# Fitting a nanobody to the helix, loop and strand of a UPF0102 protein

How can one binder cover greasy side chains, pair with exposed backbone and accommodate charges of both signs? That is the problem posed by this site on UPF0102 protein B5G27_14420, from Bacillota, where a helix lies beside an acidic loop and a strand. Here a series of nanobody mutants is ranked against it, each made from and compared with the best design so far, called the template. All structures and binding effects are predicted by computation, not measured in a laboratory.

Target sequence: MAERRGSRFQEQQRKSTRQTGTDYERAAGYYLEQLGYEILEYNYRCRAGEIDLIAKDGEYLVFCEVKYRSDGRKGSPLEAVGAGKQRTIFRCAMFYLAEHHIDDVPCRFDVVGIEGAEVVHIKNAFAG

Starting nanobody: QVQLQESGGGLVQAGGSLRLSCTTSGRTFNVVFYSWFRQAPGEEREFVGAIILDSDTTYYADSVKGRFTISRDNAKNTFYLQMNSLKTEDTAVYYCAAHEKSRSGGGLRFRFYWGQGTQVTVSS

Residues are numbered sequentially along each chain, without an antibody numbering scheme. In the starting model, the binder's CDR1, CDR2 and nearby framework cover the target helix running through F90, R91, M94, F95 and A98. CDR3 reaches the same helix and follows the target's loop and strand from D103 to F109.

## CDR3 between the helix and the strand

Does G106N in the binder's CDR3 increase binding, decrease it or leave it unchanged?

Predicted binding is essentially unchanged. Glycine makes a backbone hydrogen bond to target N124, and asparagine makes the same one. A bond through the backbone needs no particular side chain, which may be why the added amide brings no advantage. The starting design remains the template.

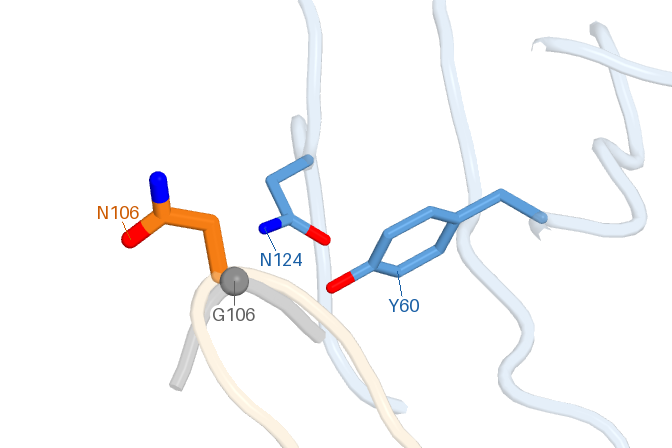
G106N beside target Y60 and N124, with the old side chain in gray, the new one in orange and target residues in blue. Here and below, any dashes link polar atoms that lie close in one sampled model; the text goes by what most predictions agree on, which may be fewer bonds.

After H99L, K101W and G107T in CDR3, how well does the nanobody bind?

About as well as before, the prediction suggests. Binder L99 rests against target M94, where histidine only grazed A98, and binder T107 hydrogen-bonds to target Y60 and packs against it and P106. Binder W101, however, keeps little of lysine's contact with target F90. Gains and losses may cancel, and none of the three is kept.

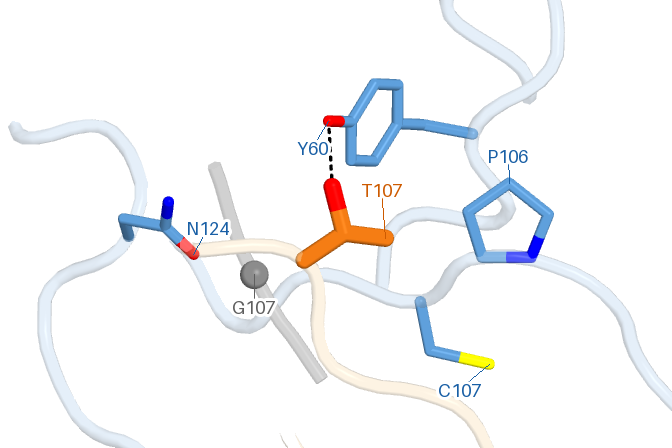
G107T with target Y60, P106, C107 and N124.

With F110I in CDR3, is binding tightened or loosened?

Greatly tightened, by the look of the model. Phenylalanine touches target F90, M94, L97 and C107, whereas isoleucine keeps just M94 and L97, along with the backbone hydrogen bond to target D104. Nearby, binder L108 gains packing against target C107, and binder F112 against target I102. The smaller, branched side chain may fit this hydrophobic spot more comfortably and let its neighbours settle. F110I enters the template.

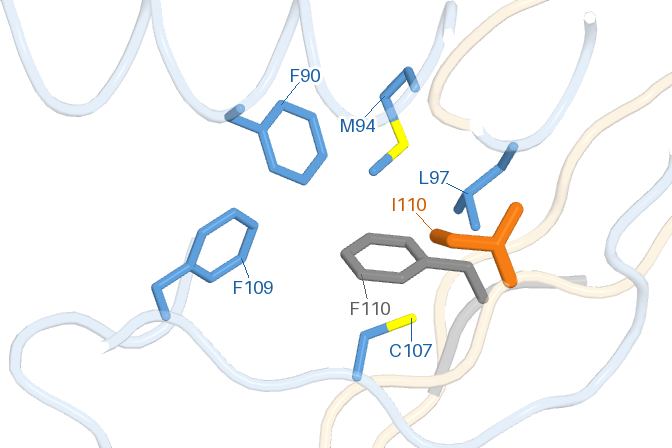
F110I among target F90, M94, L97, C107 and F109.

## CDR2 at the helix

Is binding increased, decreased or unchanged by D54Y in CDR2?

It is predicted to decrease sharply. The binder's aspartate forms a salt bridge with target R91, while tyrosine hardly reaches that residue. Losing the negative partner of a positive side chain is the likely cost, and the template keeps D54.

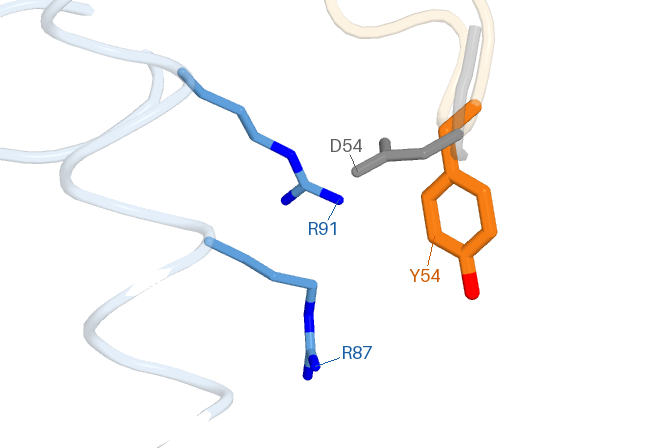
D54Y near target R87 and R91.

How well does the nanobody bind with D54W instead?

Far less well than the template, according to the model. Tryptophan finds a hydrophobic contact on target F90, but the salt bridge is again gone, as is a hydrogen bond from binder R103 to the backbone of target A127. The two aromatic mutants together suggest that charge is worth more here than added surface. D54 stays.

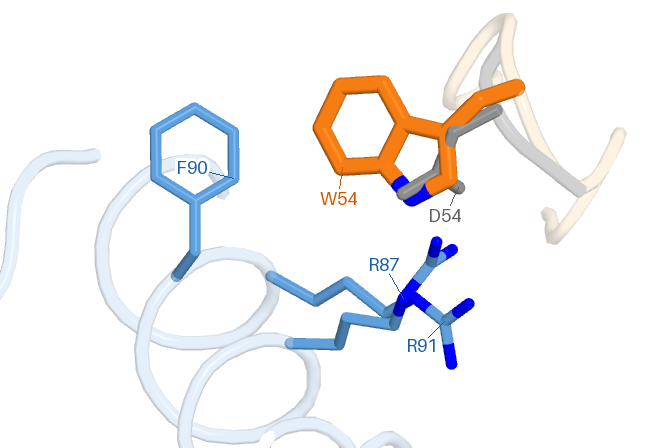
D54W with target R87, F90 and R91.

## CDR3 along the strand and acidic loop, with CDR1 nearby

Does L108F in CDR3 tighten or loosen binding?

It tightens predicted binding by a large margin. Leucine pairs its backbone with target C107 and packs against C107 and F109. Phenylalanine preserves all of this and also reaches target M94 and R108, so the ring plausibly fills the space between strand and helix more completely. Elsewhere, binder S55 gains a hydrogen bond to target R91. L108F joins F110I in the template.

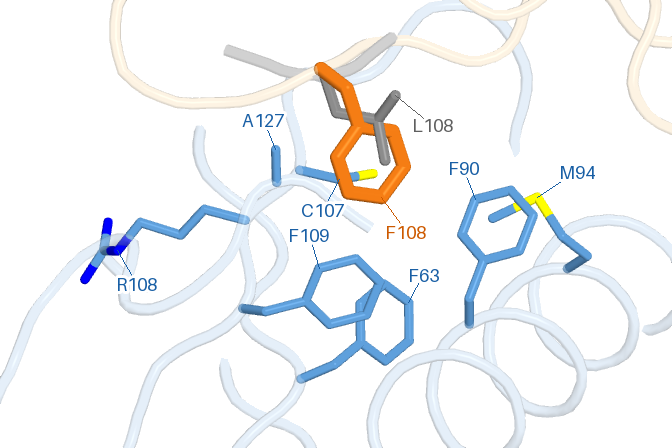
L108F among target F63, F90, M94, C107, R108, F109 and A127.

Taken together, do G106H, G107Y and I110R in CDR3 raise binding, lower it or leave it alone?

They lower it greatly in the prediction. Binder H106 leans on target N124 but lacks glycine's backbone hydrogen bonds to target Y60 and N124. Binder Y107 adds packing against target Y60 and R108. Binder R110 still lies against target M94 and L97 and adds a hydrogen bond to the backbone of target I102. Placing a charge on that greasy patch could be costly, as could the lost bonds, but this mutant cannot separate the causes. It is set aside.

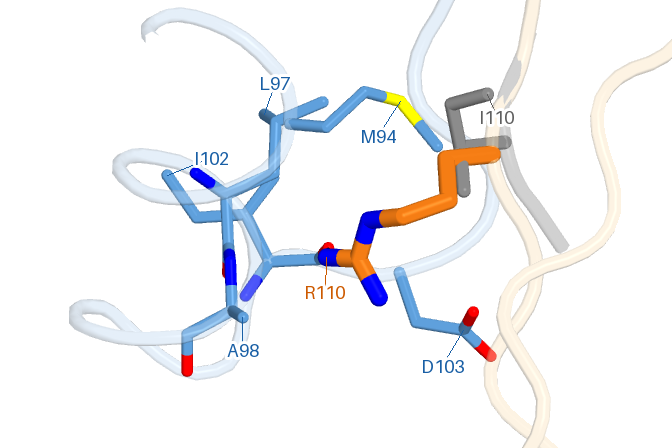
I110R with target M94, L97, A98, I102 and D103.

After F33L in CDR1, with G105V and F112V in CDR3, how well does the nanobody bind?

Better than before, the model indicates. Binder L33 keeps contact with target M94 and trades A98 for F95, while binder V105 gains a backbone hydrogen bond to target Y60. Binder V112 gives up the ring's contacts with target H101 and I102 but holds on to D103. Binder V32, I52 and H99 also gain contacts on the helix, so trimming two rings may let the surfaces sit closer. No single substitution can take the credit, and all three enter the template.

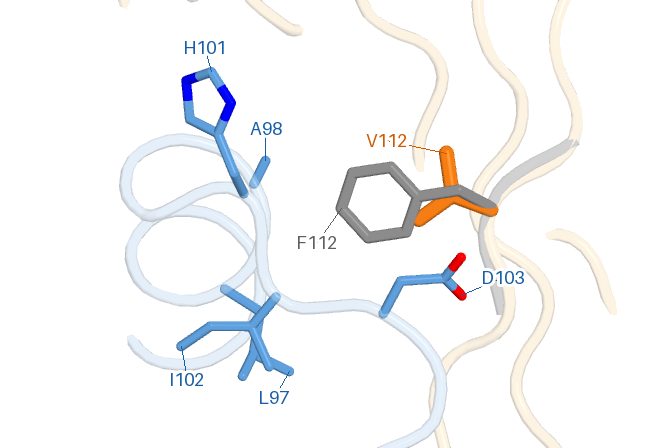
F112V beside target L97, A98, H101, I102 and D103.

With S104T in CDR3, is the hold on the target tighter or looser?

Seemingly neither, as modelled. Serine only brushes target P106, and threonine has no consistent contact with the target, so the extra methyl group probably has little to act on. The template retains serine.

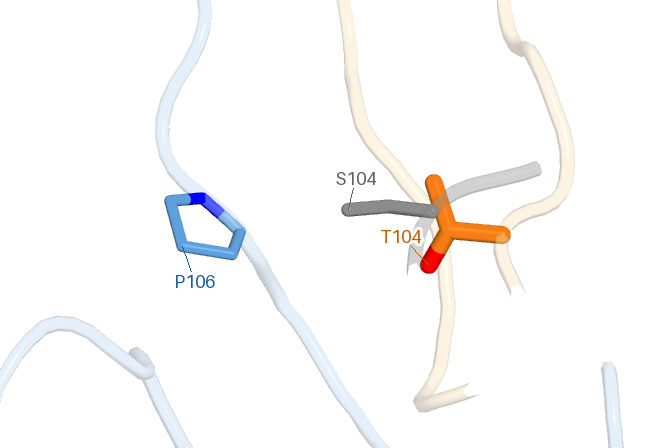
S104T near target P106.

Is the combined effect of S104D, G106E and F108Y in CDR3 an increase in binding, a decrease or no change?

A decrease is predicted. The new aspartate and glutamate both hydrogen-bond to target Y60, the latter through backbone, while binder V105 loses its own bond there. Binder Y108 keeps target C107 and F109 but loses phenylalanine's contacts with M94 and R108. A hydroxyl may be unwelcome in this hydrophobic space, although the two added negative charges could also be responsible. None is carried forward.

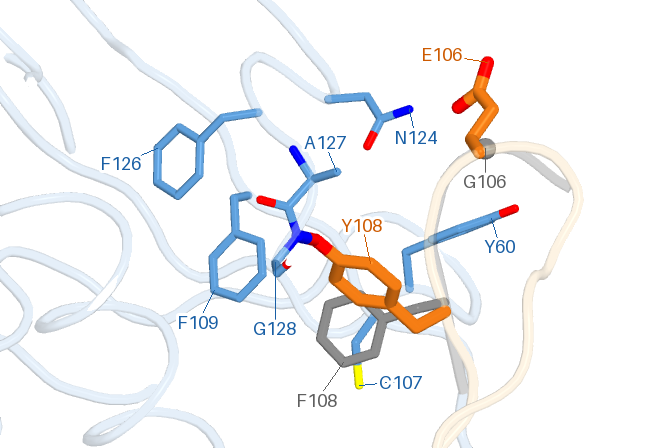
F108Y and G106E with target Y60, C107, F109, N124, F126, A127 and G128.

How well does the nanobody bind after R111K in CDR3?

It is expected to bind about as well as before. Arginine packs against target D104 and forms a salt bridge with it, whereas lysine keeps only the packing. The positive charge remains nearby and binder R109 still pairs with the same aspartate, which may cushion the loss. R111 stays in the template.

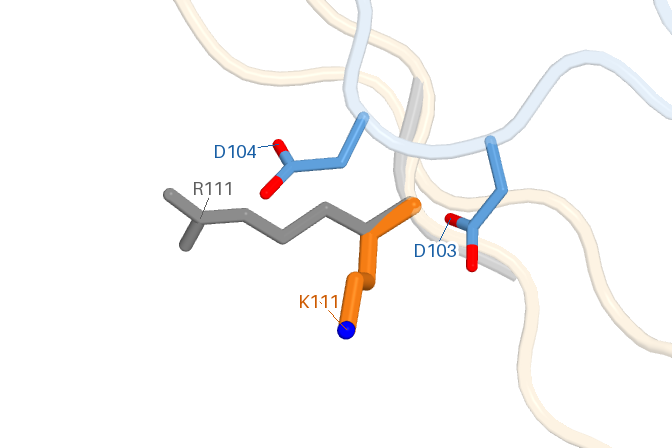
R111K beside target D103 and D104.

Is binding tightened or loosened by R109S in CDR3?

Apparently neither, in the prediction. Arginine makes a salt bridge to target D104, hydrogen-bonds to its backbone and lies against target P106. Serine merely skims target D104 and V105. Charged groups at a surface give up favorable contact with water when they pair, so this bridge may be worth little overall, particularly with binder R111 still present. The template is unaltered.

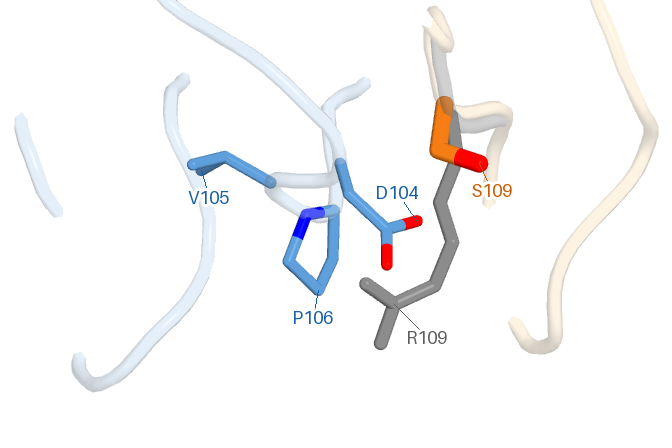
R109S with target D104, V105 and P106.

## CDR2 and the flanks of CDR3

Does A50Q in CDR2 leave binding increased, decreased or unchanged?

Strongly decreased, by the model's account. Both alanine and glutamine touch target F95, but the surrounding contacts shift. Binder V32 loses target M94 and binder L33 loses F95, while framework F47 moves from target E99 to F95. The longer, polar side chain probably lacks room and displaces the nanobody on the helix. A50 is retained.

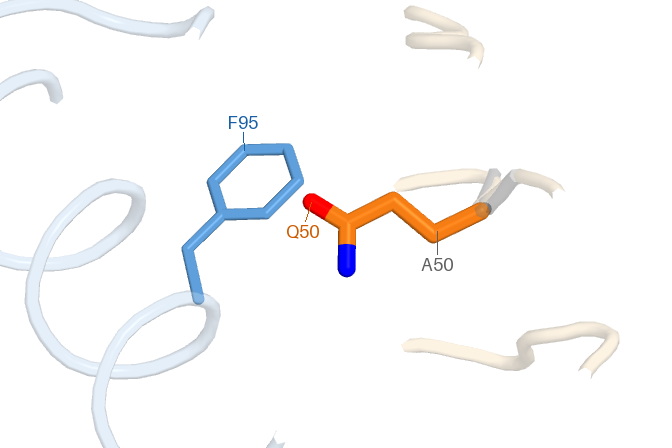
A50Q at target F95, with the old binder laid onto the new pose.

After G107Y alone in CDR3, how well does the nanobody bind?

Predicted binding is much as before. Glycine has only glancing contacts, whereas tyrosine lies against target Y60 and P106. Binder V105 loses its backbone hydrogen bond to target Y60, perhaps offsetting the gain. This hints that G106H or I110R lay behind the earlier triple mutant's decline, though the template has changed since then. Glycine stays.

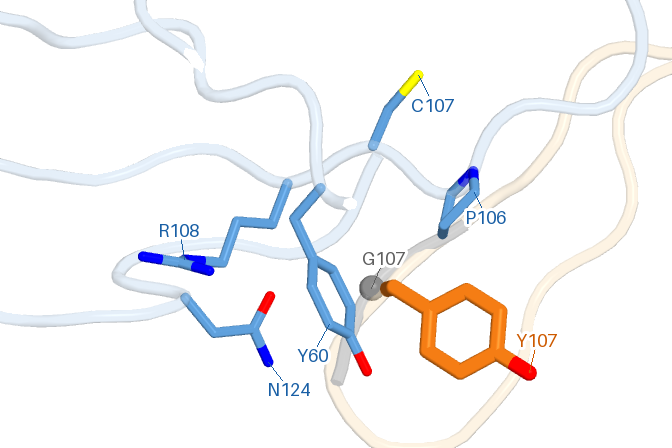
G107Y among target Y60, P106, C107, R108 and N124.

With S55Y in CDR2, plus G106T and V112G in CDR3, does binding tighten or loosen?

It loosens, judging by the prediction. Binder Y55 replaces serine's hydrogen bond to target R91 with packing, and binder T106 gains a hydrogen bond and packing at target Y60. Binder G112 keeps the backbone bond to target D103 but has no side chain to rest against it. Binder V32, I52 and D54 each lose a packing contact on the helix too. A disturbed CDR2 or a floppier CDR3 could explain the result, and the mutant is not kept.

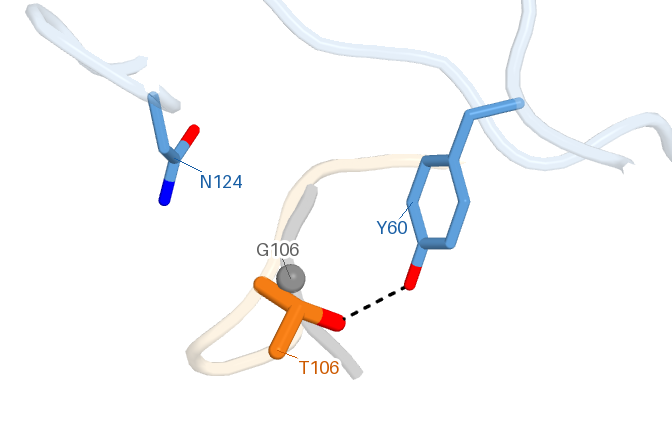
G106T beside target Y60 and N124.

Does R109L in CDR3 increase binding, decrease it or make no difference?

It makes little predicted difference. Leucine exchanges arginine's salt bridge and hydrogen bond for packing along target D104, V105 and P106. As with serine, the inference is that this position need not be charged while binder R111 is in place. The template keeps arginine.

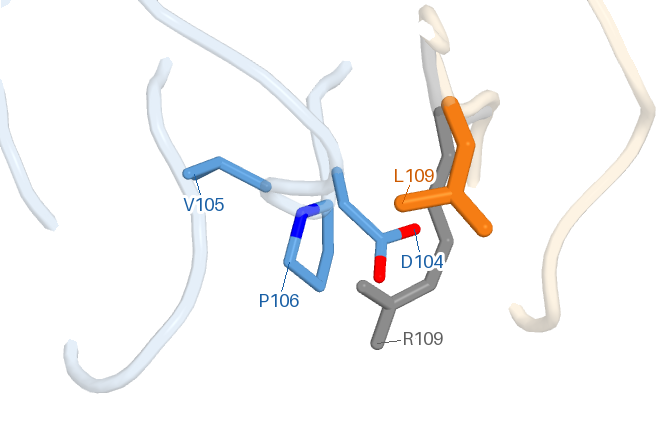
R109L along target D104, V105 and P106.

How well does the nanobody bind after I52F in CDR2, with S104L and V112T in CDR3?

About as well as the template, the model suggests. Binder F52 touches the same target residues as isoleucine: F90, R91, M94 and F95. Binder L104 packs against target P106, and binder T112 adds a hydrogen bond to target D103. Meanwhile, binder V32, L33 and F37 each lose a contact, which may balance those gains. These substitutions are not adopted.

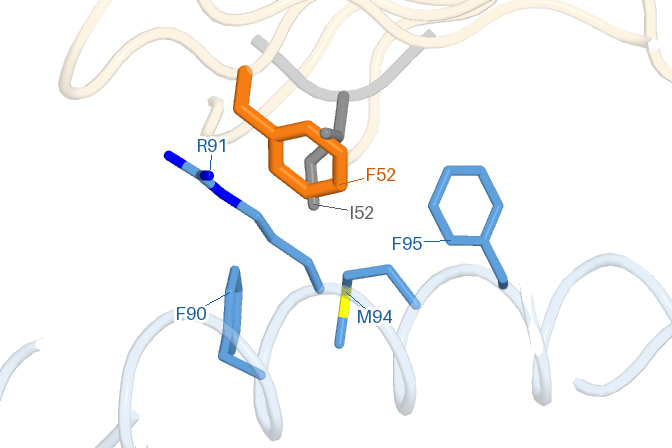
I52F against target F90, R91, M94 and F95.

## The whole interface

The best design in the series carries F33L, G105V, L108F, F110I and F112V. It ranks far above the start in predicted binding, and its interface is modelled with confidence.

Its sequence: QVQLQESGGGLVQAGGSLRLSCTTSGRTFNVVLYSWFRQAPGEEREFVGAIILDSDTTYYADSVKGRFTISRDNAKNTFYLQMNSLKTEDTAVYYCAAHEKSRSVGGFRIRVYWGQGTQVTVSS

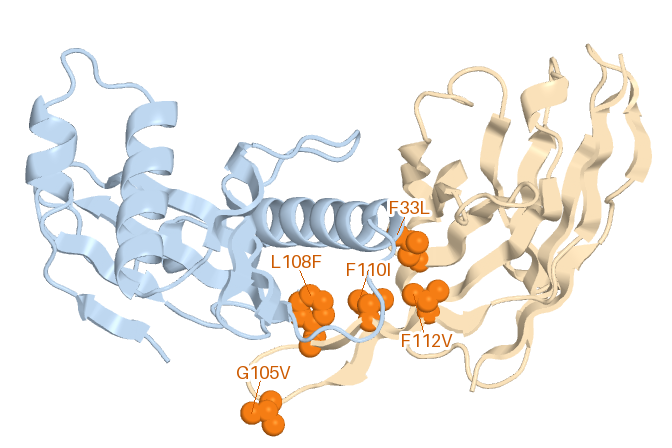
The whole final complex, with the target in pale blue, the binder in pale orange and the side chains that differ from the start as orange spheres.

What does this target want from a binder?

The predictions favor hydrophobic side chains of well-matched size in CDR3: phenylalanine over leucine at 108, spanning target M94 and the strand, and isoleucine over phenylalanine at 110, against target M94 and L97. Backbone hydrogen bonds from binder 108, 110 and 112 to target C107, D104 and D103 align this stretch. In CDR2, they favor aspartate at 54 opposite target R91 and a small alanine at 50 against target F95. Binder L33, V105 and V112 are favored as a group.

Binder positions 104, 106, 107, 109 and 111 each tolerate the single substitutions tried, with no clear predicted gain. The changes to avoid are an aromatic ring in place of binder D54 and a longer polar residue such as glutamine at 50. Arginine at 110, tyrosine at 108 or 55, and glycine at 112 also warrant caution, although the predictions disfavor them only in combination with other substitutions.